# Substitutions in a nanobody against a YolD-like protein

The target is a YolD-like protein from Paenibacillaceae, possibly a single domain of it, and the binder is a 118-residue nanobody. Every structure and effect on binding here comes from a prediction model, so each is a plausible estimate and none is a measurement.

Target sequence: MMIPTEMQWNALLQRHATVTIHAKGQQVTGDLYNVTDEQVILIVPSKQDLFEVISRTDIDDISW

Starting design: QVQLVESGGGLVRPGGSLRLSCAASGSSISFFAMGWYRQAPGKQRELVARITPRDLTSYADSVKGRFTISRDNAKNAVYLQMNSLKPEDTAVYYCNAINLRDASLEYWGQGTQVTVSS

In silico complex, binder last:
Amino acid sequence: MMIPTEMQWNALLQRHATVTIHAKGQQVTGDLYNVTDEQVILIVPSKQDLFEVISRTDIDDISW
Amino acid sequence: QVQLVESGGGLVRPGGSLRLSCAASGSSISFFAMGWYRQAPGKQRELVARITPRDLTSYADSVKGRFTISRDNAKNAVYLQMNSLKPEDTAVYYCNAINLRDASLEYWGQGTQVTVSS
């Protein structure tokens, strides 16, 4: 299981990284837009809504 | 709190054009995902167009090539240019805003009526 540290989250945000997040048995790939204490927000061009909100407590792992 | 006020709706003949405006107050929309939804009588509300803070856009298949969403952060406003209007576009159009710094915060306007009829 690979969960970023706060320093790693900040580095990913600064470079606008594309990440793949596994959460609650689902997988979402998108451009990291924001990370709060509670949420990760991805820009997801393939979704009609264009973004995804993922609760940090739901994340099983991420890859980048 | 964010308030959204739509304007620009009205009656137009088929093939005509309208431009809807959504004026936002209470916060800058520069970090919001902005969208237009519509609801015709007896139908469910549907997403028509969305624009992200980085100006990525998407459209419902039924409006692609005819409608264009845009934003003007200086005026704190979002627009929907609607060309080649059809009777099927008749609906109440709603502006929607989702704060991408705290996505639990979502806001809706009151709606503006668009009627496309001969």
């Amino acid at each position: 299981m690979m969960i970023p540290t706060e320093m790693q989250w900040n580095a990913l945000l600064q470079r606008h990284a594309t990440v793949t997040i596994h959460a609650k048995g689902q997988q979402v790939t998108g451009d990291l837009y924001n990370v709060t204490d509670e949420q990760v927000i991805l820009i997801v061009p393939s979704k009609q809504d264009l973004f995804e909100v993922i609760s940090r407590t739901d994340i099983d792992d991420i890859s980048w | 709190q964010v308030q959204l006020v739509e304007s620009g709706g009205g009656l137009v003949r088929p093939g005509g054009s309208l431009r809807l405006s959504c004026a936002a107050s209470g916060s800058s929309i520069s970090f919001f995902a902005m969208g237009w939804y519509r609801q015709a009588p007896g139908k469910q509300r549907e997403l028509v167009a969305r624009i992200t803070p980085r100006d990525l856009t998407s459209y419902a298949d039924s409006v692609k090539g005819r409608f264009t969403i845009s934003r003007d952060n200086a005026k704190n406003a979002v627009y929907l240019q609607m060309n080649s209007l059809k009777p099927e576009d008749t609906a109440v159009y709603y502006c929607n805003a989702i704060n991408l710094r705290d996505a639990s915060l979502e806001y809706w306007g009151q709606g503006t009526q668009v009627t496309v009829s001969s």

Residues are numbered sequentially along each chain, with no antibody numbering scheme. Substitutions are always in the binder.

The starting design lies across the target's strands and neighbouring loops. In CDR3, Leu100 rests against target Tyr33, Ile41 and Phe51, while Ala103 touches target Val53 and makes a backbone hydrogen bond to target Gln39. Binder Ile98 and CDR1's Ala33 also meet target Phe51.

In CDR2, Arg50 and Ser58 hydrogen-bond to the backbone of target Asp49 and Gln48, respectively, and framework Leu47 lies against the same loop. Binder Thr52 and Leu56 flank target Leu50, Pro53 meets target Tyr33, and Arg54 hydrogen-bonds to target His16.

## 1. Arg50Ser + Leu100Glu + Asp102Ser

Predicted binding is much weaker, and the model cannot place the binder reliably. Serine is probably too short to reproduce Arg50's hydrogen bond to target Asp49, and glutamate brings a charge to the greasy patch that Leu100 covered. Binder Asp102 only grazed target Gln39. The first two changes are the likelier causes, though neither is tested alone here.

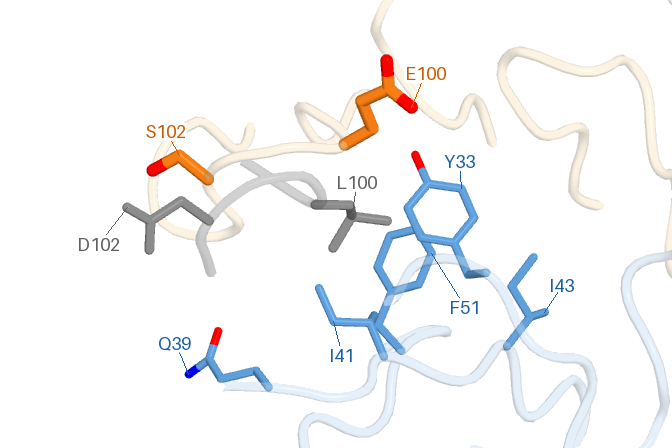
Leu100Glu and Asp102Ser near target Tyr33, Gln39, Ile41 and Phe51, with old side chains gray, new ones orange and target residues blue. Throughout, dashed lines are the polar contacts of just the one model drawn; the description keeps to bonds found in a majority of the models.

## 2. Thr52Phe + Ser58Gly + Ser104Tyr

This variant is predicted to bind far more weakly than the start, with no dependable pose. Binder Thr52 sat against target Ile43 and Leu50, where a phenyl ring may not fit. Glycine removes the Ser58 hydroxyl, the likely partner of the target Gln48 backbone, and tyrosine adds bulk near target Gln39. Any of these could contribute.

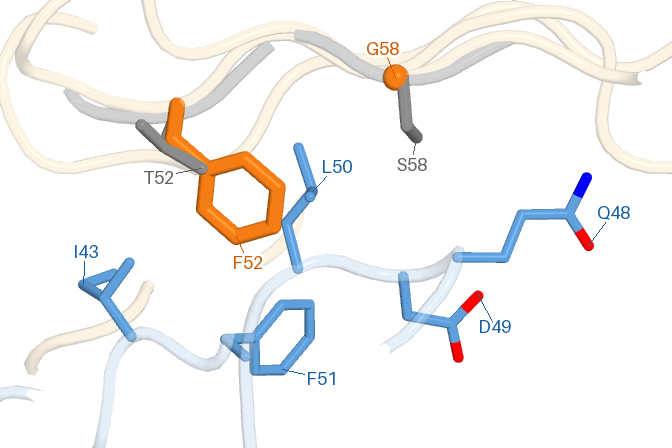
Thr52Phe and Ser58Gly laid onto the earlier pose, beside target Ile43, Gln48 and Leu50.

## 3. Leu56Thr + Ser104Val

Predicted binding weakens, and the pose changes. Binder Leu56 covered target Pro45 and Leu50, whereas the smaller, polar threonine keeps Pro45, loses Leu50 and hydrogen-bonds to target Asp31. Position 104 moves from the fringe of target Gln39 onto Phe51. These new contacts belong to a different arrangement and apparently do not repay the loss of the old one.

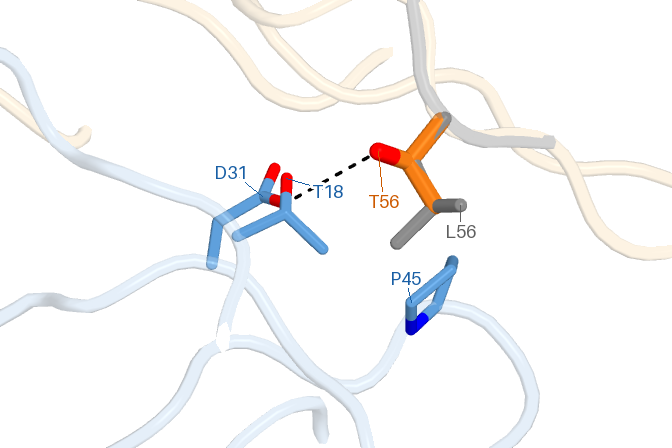
Leu56Thr near target Thr18, Asp31 and Pro45, with the old binder laid onto the new pose.

## 4. Pro53Val + Arg54Phe + Ala103Pro

The result is a large drop in predicted binding and an uncertain pose. Valine gives up the rigid proline ring that met target Tyr33, and phenylalanine cannot replace Arg54's hydrogen bond to target His16. Proline at 103 has no backbone NH and restricts the loop, which could disrupt the bond to target Gln39.

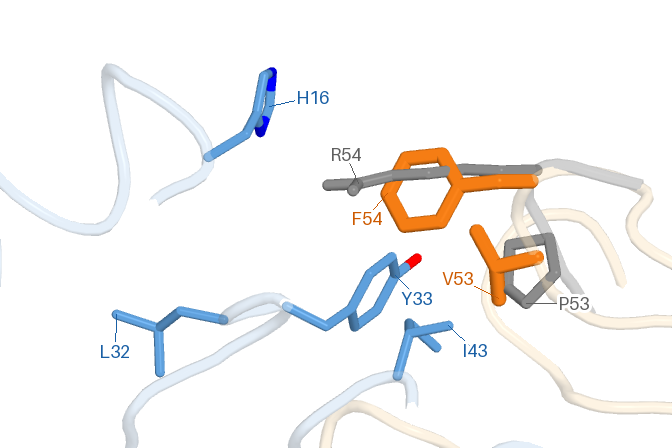
Pro53Val and Arg54Phe laid onto the earlier pose, near target His16, Tyr33 and Ile43.

## 5. Phe31Met + Arg50Leu + Ser104Asp

Binding is predicted to be much weaker, and no convincing complex emerges. Binder Phe31 and Ser104 had only marginal contacts, so suspicion falls on Arg50. Leucine could still offer a nonpolar surface to target Phe51, but it has neither a charge nor a side-chain donor for target Asp49.

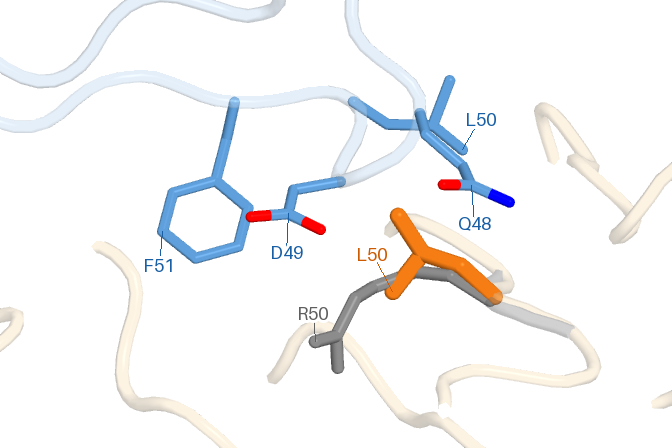
Arg50Leu laid onto the earlier pose, beside target Gln48, Asp49, Leu50 and Phe51.

## 6. Phe31His

Predicted binding is stronger. Phenylalanine only brushed target Tyr33, while histidine keeps a flat ring and adds nitrogens that let it hydrogen-bond to that residue. The new bond may explain the gain, which comes even though binder Arg54 stops lying against target His16. This variant becomes the working design.

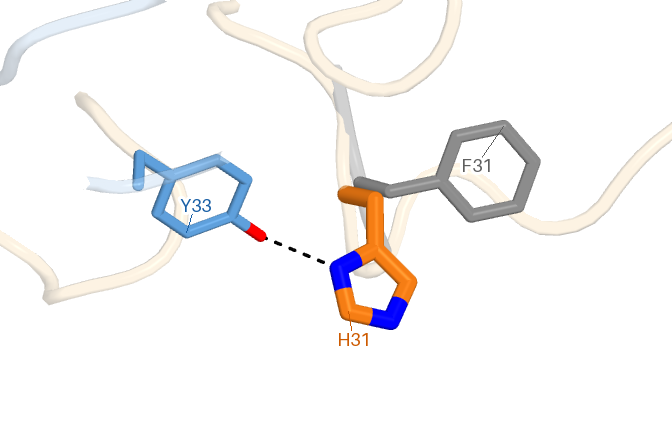
Phe31His beside target Tyr33.

## 7. His31Phe + Thr52Val + Leu56Ile

Predicted binding is about level with the working design. Restoring phenylalanine loses the hydrogen bond to target Tyr33. Val52 keeps threonine's contacts with target Ile43 and Leu50, and Ile56 keeps leucine's with target Pro45 and Leu50. Elsewhere, binder Arg54 gains a salt bridge to target Asp31 and Ser58 settles against target Gln48. Gains and losses may cancel, and nothing is carried forward.

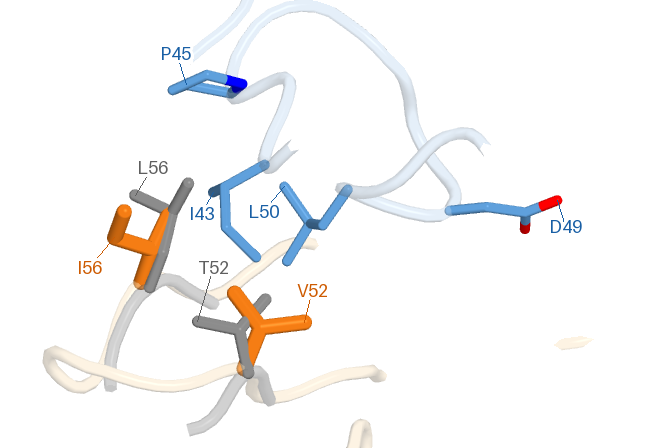
Thr52Val and Leu56Ile against target Ile43, Pro45 and Leu50.

## 8. Thr52Val + Ile98Val + Ser104Asn

This combination strengthens predicted binding. Valine at 52 resembles threonine in shape but swaps a hydroxyl for a methyl, which should suit target Ile43 and Leu50. The shorter Val98 still reaches target Phe51. Where Ser104 only skimmed target Gln39, asparagine's amide hydrogen-bonds to both Glu38 and Gln39. That is the clearest new interaction, but its contribution is not isolated. All three substitutions enter the working design.

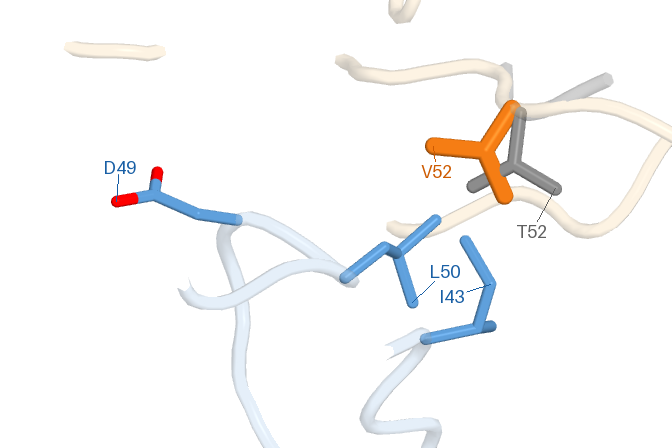
Thr52Val near target Ile43, Asp49 and Leu50.

## 9. Arg50Asn + Asn104Thr

Predicted binding falls sharply, and the binder sits differently. In the working design, Arg50 holds target Asp49 by a salt bridge and a bond to its backbone, and touches target Leu50. The shorter, neutral asparagine ends up at target Tyr33 and Asn34 instead. Thr104 loses the bonds to target Glu38 and Gln39 and finds no lasting partner. Polar anchors are thus lost in both CDR2 and CDR3, which plausibly lets the binder shift.

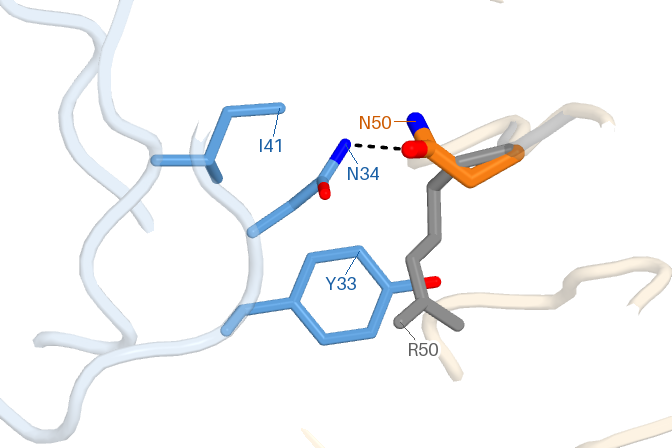
Arg50Asn near target Tyr33, Asn34 and Ile41, with the old binder laid onto the new pose.

## 10. Leu100Arg

On its own, this substitution makes predicted binding much weaker and leaves the pose unresolved. Leucine filled a hydrophobic patch formed by target Tyr33, Ile41 and Phe51. Arginine is longer and charged, and burying it there is likely costly. Together with the glutamate in variant 1, this suggests that neither charge suits the site.

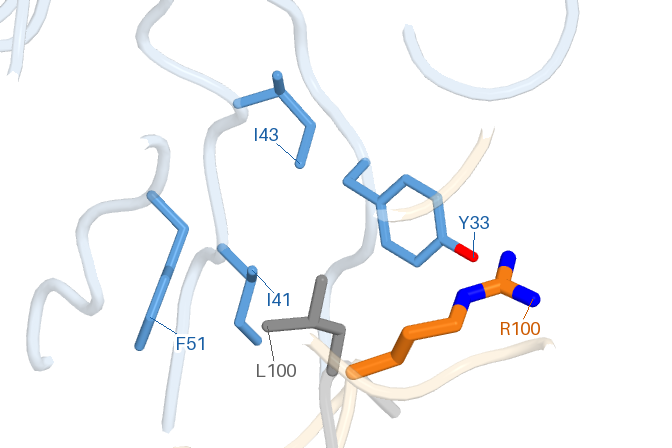
Leu100Arg laid onto the earlier pose, among target Tyr33, Ile41, Ile43 and Phe51.

## 11. Ala103Arg

The model predicts far weaker binding and settles on no trustworthy pose. Alanine's methyl lay against target Val53 while its backbone bonded to target Gln39. Arginine could in principle make the same backbone bond, so the likelier problem is fitting a long, charged side chain where the chains approach so closely.

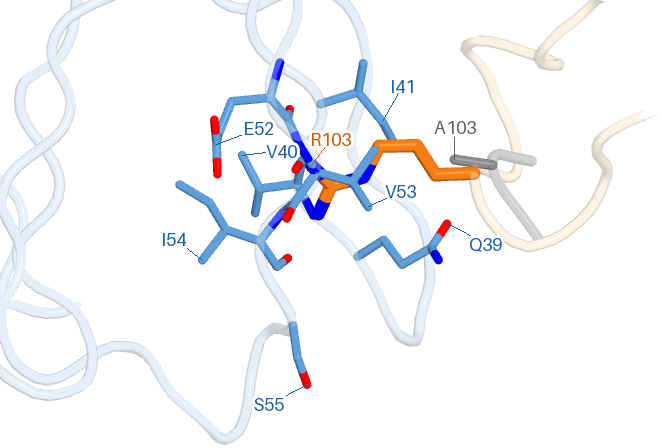
Ala103Arg laid onto the earlier pose, near target Gln39, Ile41 and Val53.

## 12. His31Phe

Predicted binding is essentially unchanged. The hydrogen bond to target Tyr33 again gives way to a glancing contact. Histidine helped in variant 6, yet it appears dispensable here, perhaps because the substitutions from variant 8 now steady the interface. The contacts alone do not explain the difference. The working design keeps His31.

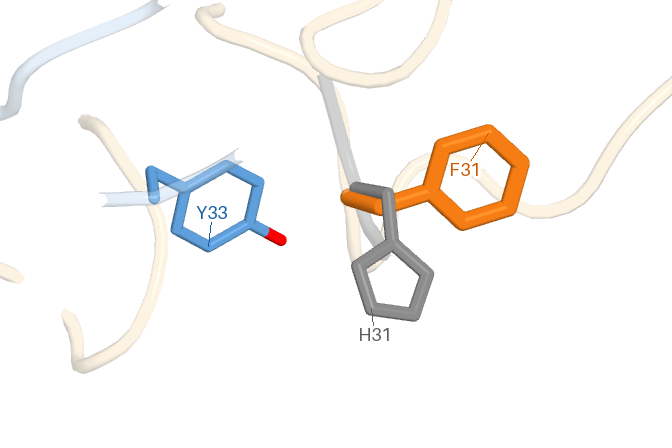
His31Phe beside target Tyr33.

## 13. Leu100Thr + Asn104His

The pair weakens predicted binding greatly, and the binder's placement becomes uncertain. Threonine is uncharged, but probably too short and polar to cover target Tyr33, Ile41 and Phe51 as leucine did. Histidine may also fail to reproduce Asn104's bonds to target Glu38 and Gln39, so the two effects cannot be separated.

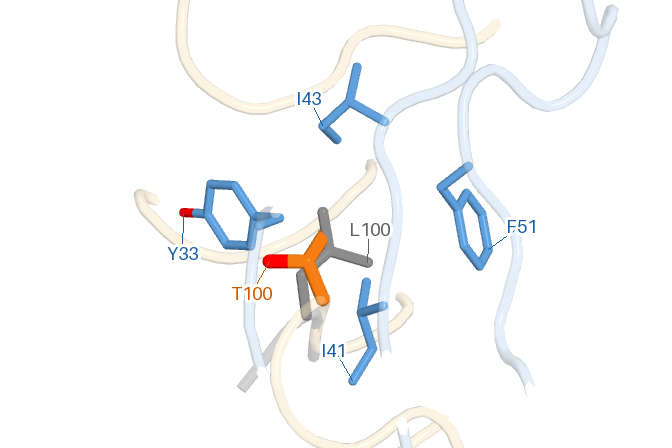
Leu100Thr laid onto the earlier pose, among target Tyr33, Ile41, Ile43 and Phe51.

## 14. Pro53Phe + Asp102Ser

Much weaker binding is predicted, in an altered pose. Binder Pro53 rested on target Tyr33, but phenylalanine lies against target His16, Asp31 and Ile43. Ser102 loses aspartate's faint contact with target Gln39. The large ring may push CDR2 out of place, or the loop may need proline's stiffness. Either way, touching more residues does not make a better fit.

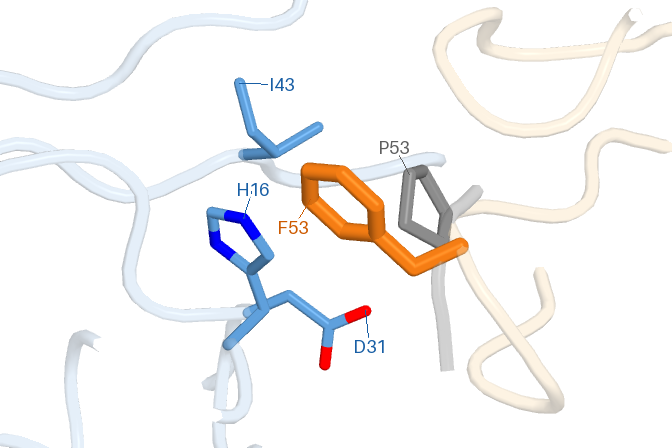
Pro53Phe near target His16, Asp31 and Ile43, with the old binder laid onto the new pose.

## 15. Tyr59Asn + Arg101Leu

Predicted binding becomes stronger. Position 59 remains at the fringe of target Gln48 with either side chain. Leu101 preserves the backbone hydrogen bond that arginine made to target Asn34 and adds close contact with that residue. This snugger fit is a plausible source of the gain, although Asn59 may contribute. Both substitutions join the working design.

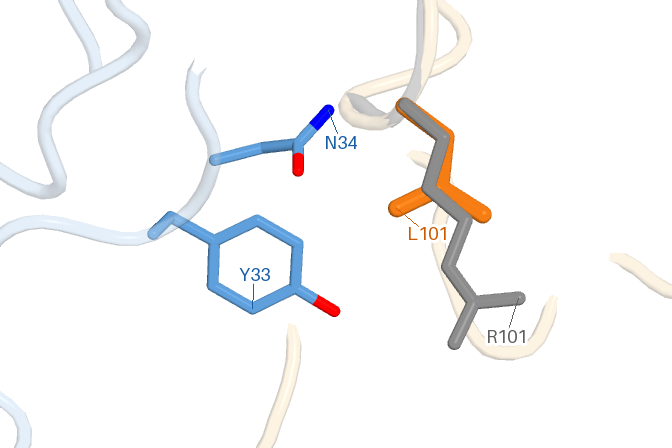
Arg101Leu beside target Tyr33 and Asn34.

## 16. Pro53Leu + Leu56Ile + Ser58Ala

Predicted binding is far weaker, and the pose shifts. Position 53 leaves target Tyr33 for His16. Position 56 loses target Leu50 and only brushes Thr18, Asp31 and Pro45. Ala58, lacking a hydroxyl, loses the bond to the target Gln48 backbone and moves to Pro45 and Ser46. Since Ile56 kept its contacts in variant 7, the changes at 53 and 58 are the likelier causes.

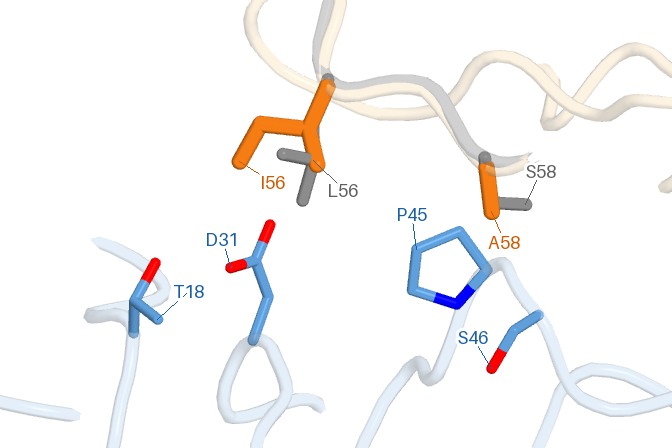
Leu56Ile and Ser58Ala near target Thr18, Asp31, Pro45 and Ser46, with the old binder laid onto the new pose.

## The final design

The best design is variant 15, which carries Phe31His + Thr52Val + Tyr59Asn + Ile98Val + Arg101Leu + Ser104Asn. Its predicted binding is much stronger than the start's, and its interface is modelled with confidence. In this model, binder Asn104 retains its bond to target Gln39 but not Glu38, and Arg54 is no longer among the contacts.

Final sequence: QVQLVESGGGLVRPGGSLRLSCAASGSSISHFAMGWYRQAPGKQRELVARIVPRDLTSNADSVKGRFTISRDNAKNAVYLQMNSLKPEDTAVYYCNAVNLLDANLEYWGQGTQVTVSS

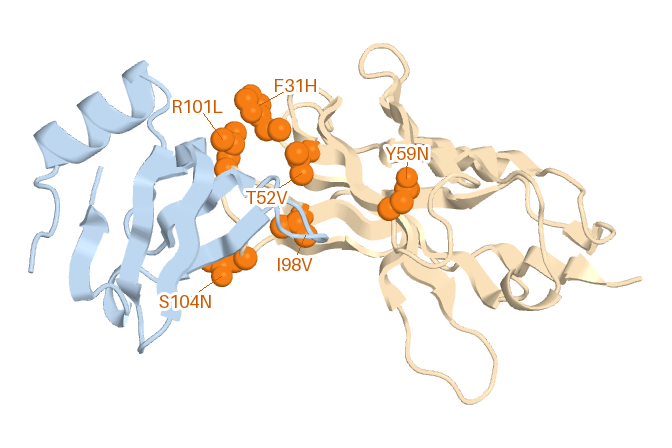
The final complex, with the target pale blue, the binder pale orange and side chains that differ from the start as orange spheres.

## What this target wants from a binder

The predictions favor hydrophobic side chains of modest size over the target's strands. Binder Leu100 covers target Tyr33, Ile41 and Phe51, supported by Ala33 and valine or isoleucine at 98. Alanine suits position 103, where the backbone approaches target Gln39. These positions appear to need a close fit, and arginine at either 100 or 103 is enough to cause a large predicted loss.

Around the target loop from Pro45 to Leu50, the predictions favor binder Arg50 for Asp49, Ser58 for the Gln48 backbone, valine or threonine at 52, and leucine or possibly isoleucine at 56. Binder Pro53 is best left against target Tyr33. Every variant replacing Arg50, Pro53 or Ser58 fares much worse, though each also carries other substitutions.

The predicted gains accompany added contacts at the rim: binder Asn104 with target Gln39, Leu101 with target Asn34 and, depending on the background, His31 with target Tyr33. Overall, the predictions favor keeping the pose and refining its edges, while avoiding charged or short polar residues at 100, bulk at 52, 53 and 103, and the loss of CDR2's hydrogen bonds to the target loop.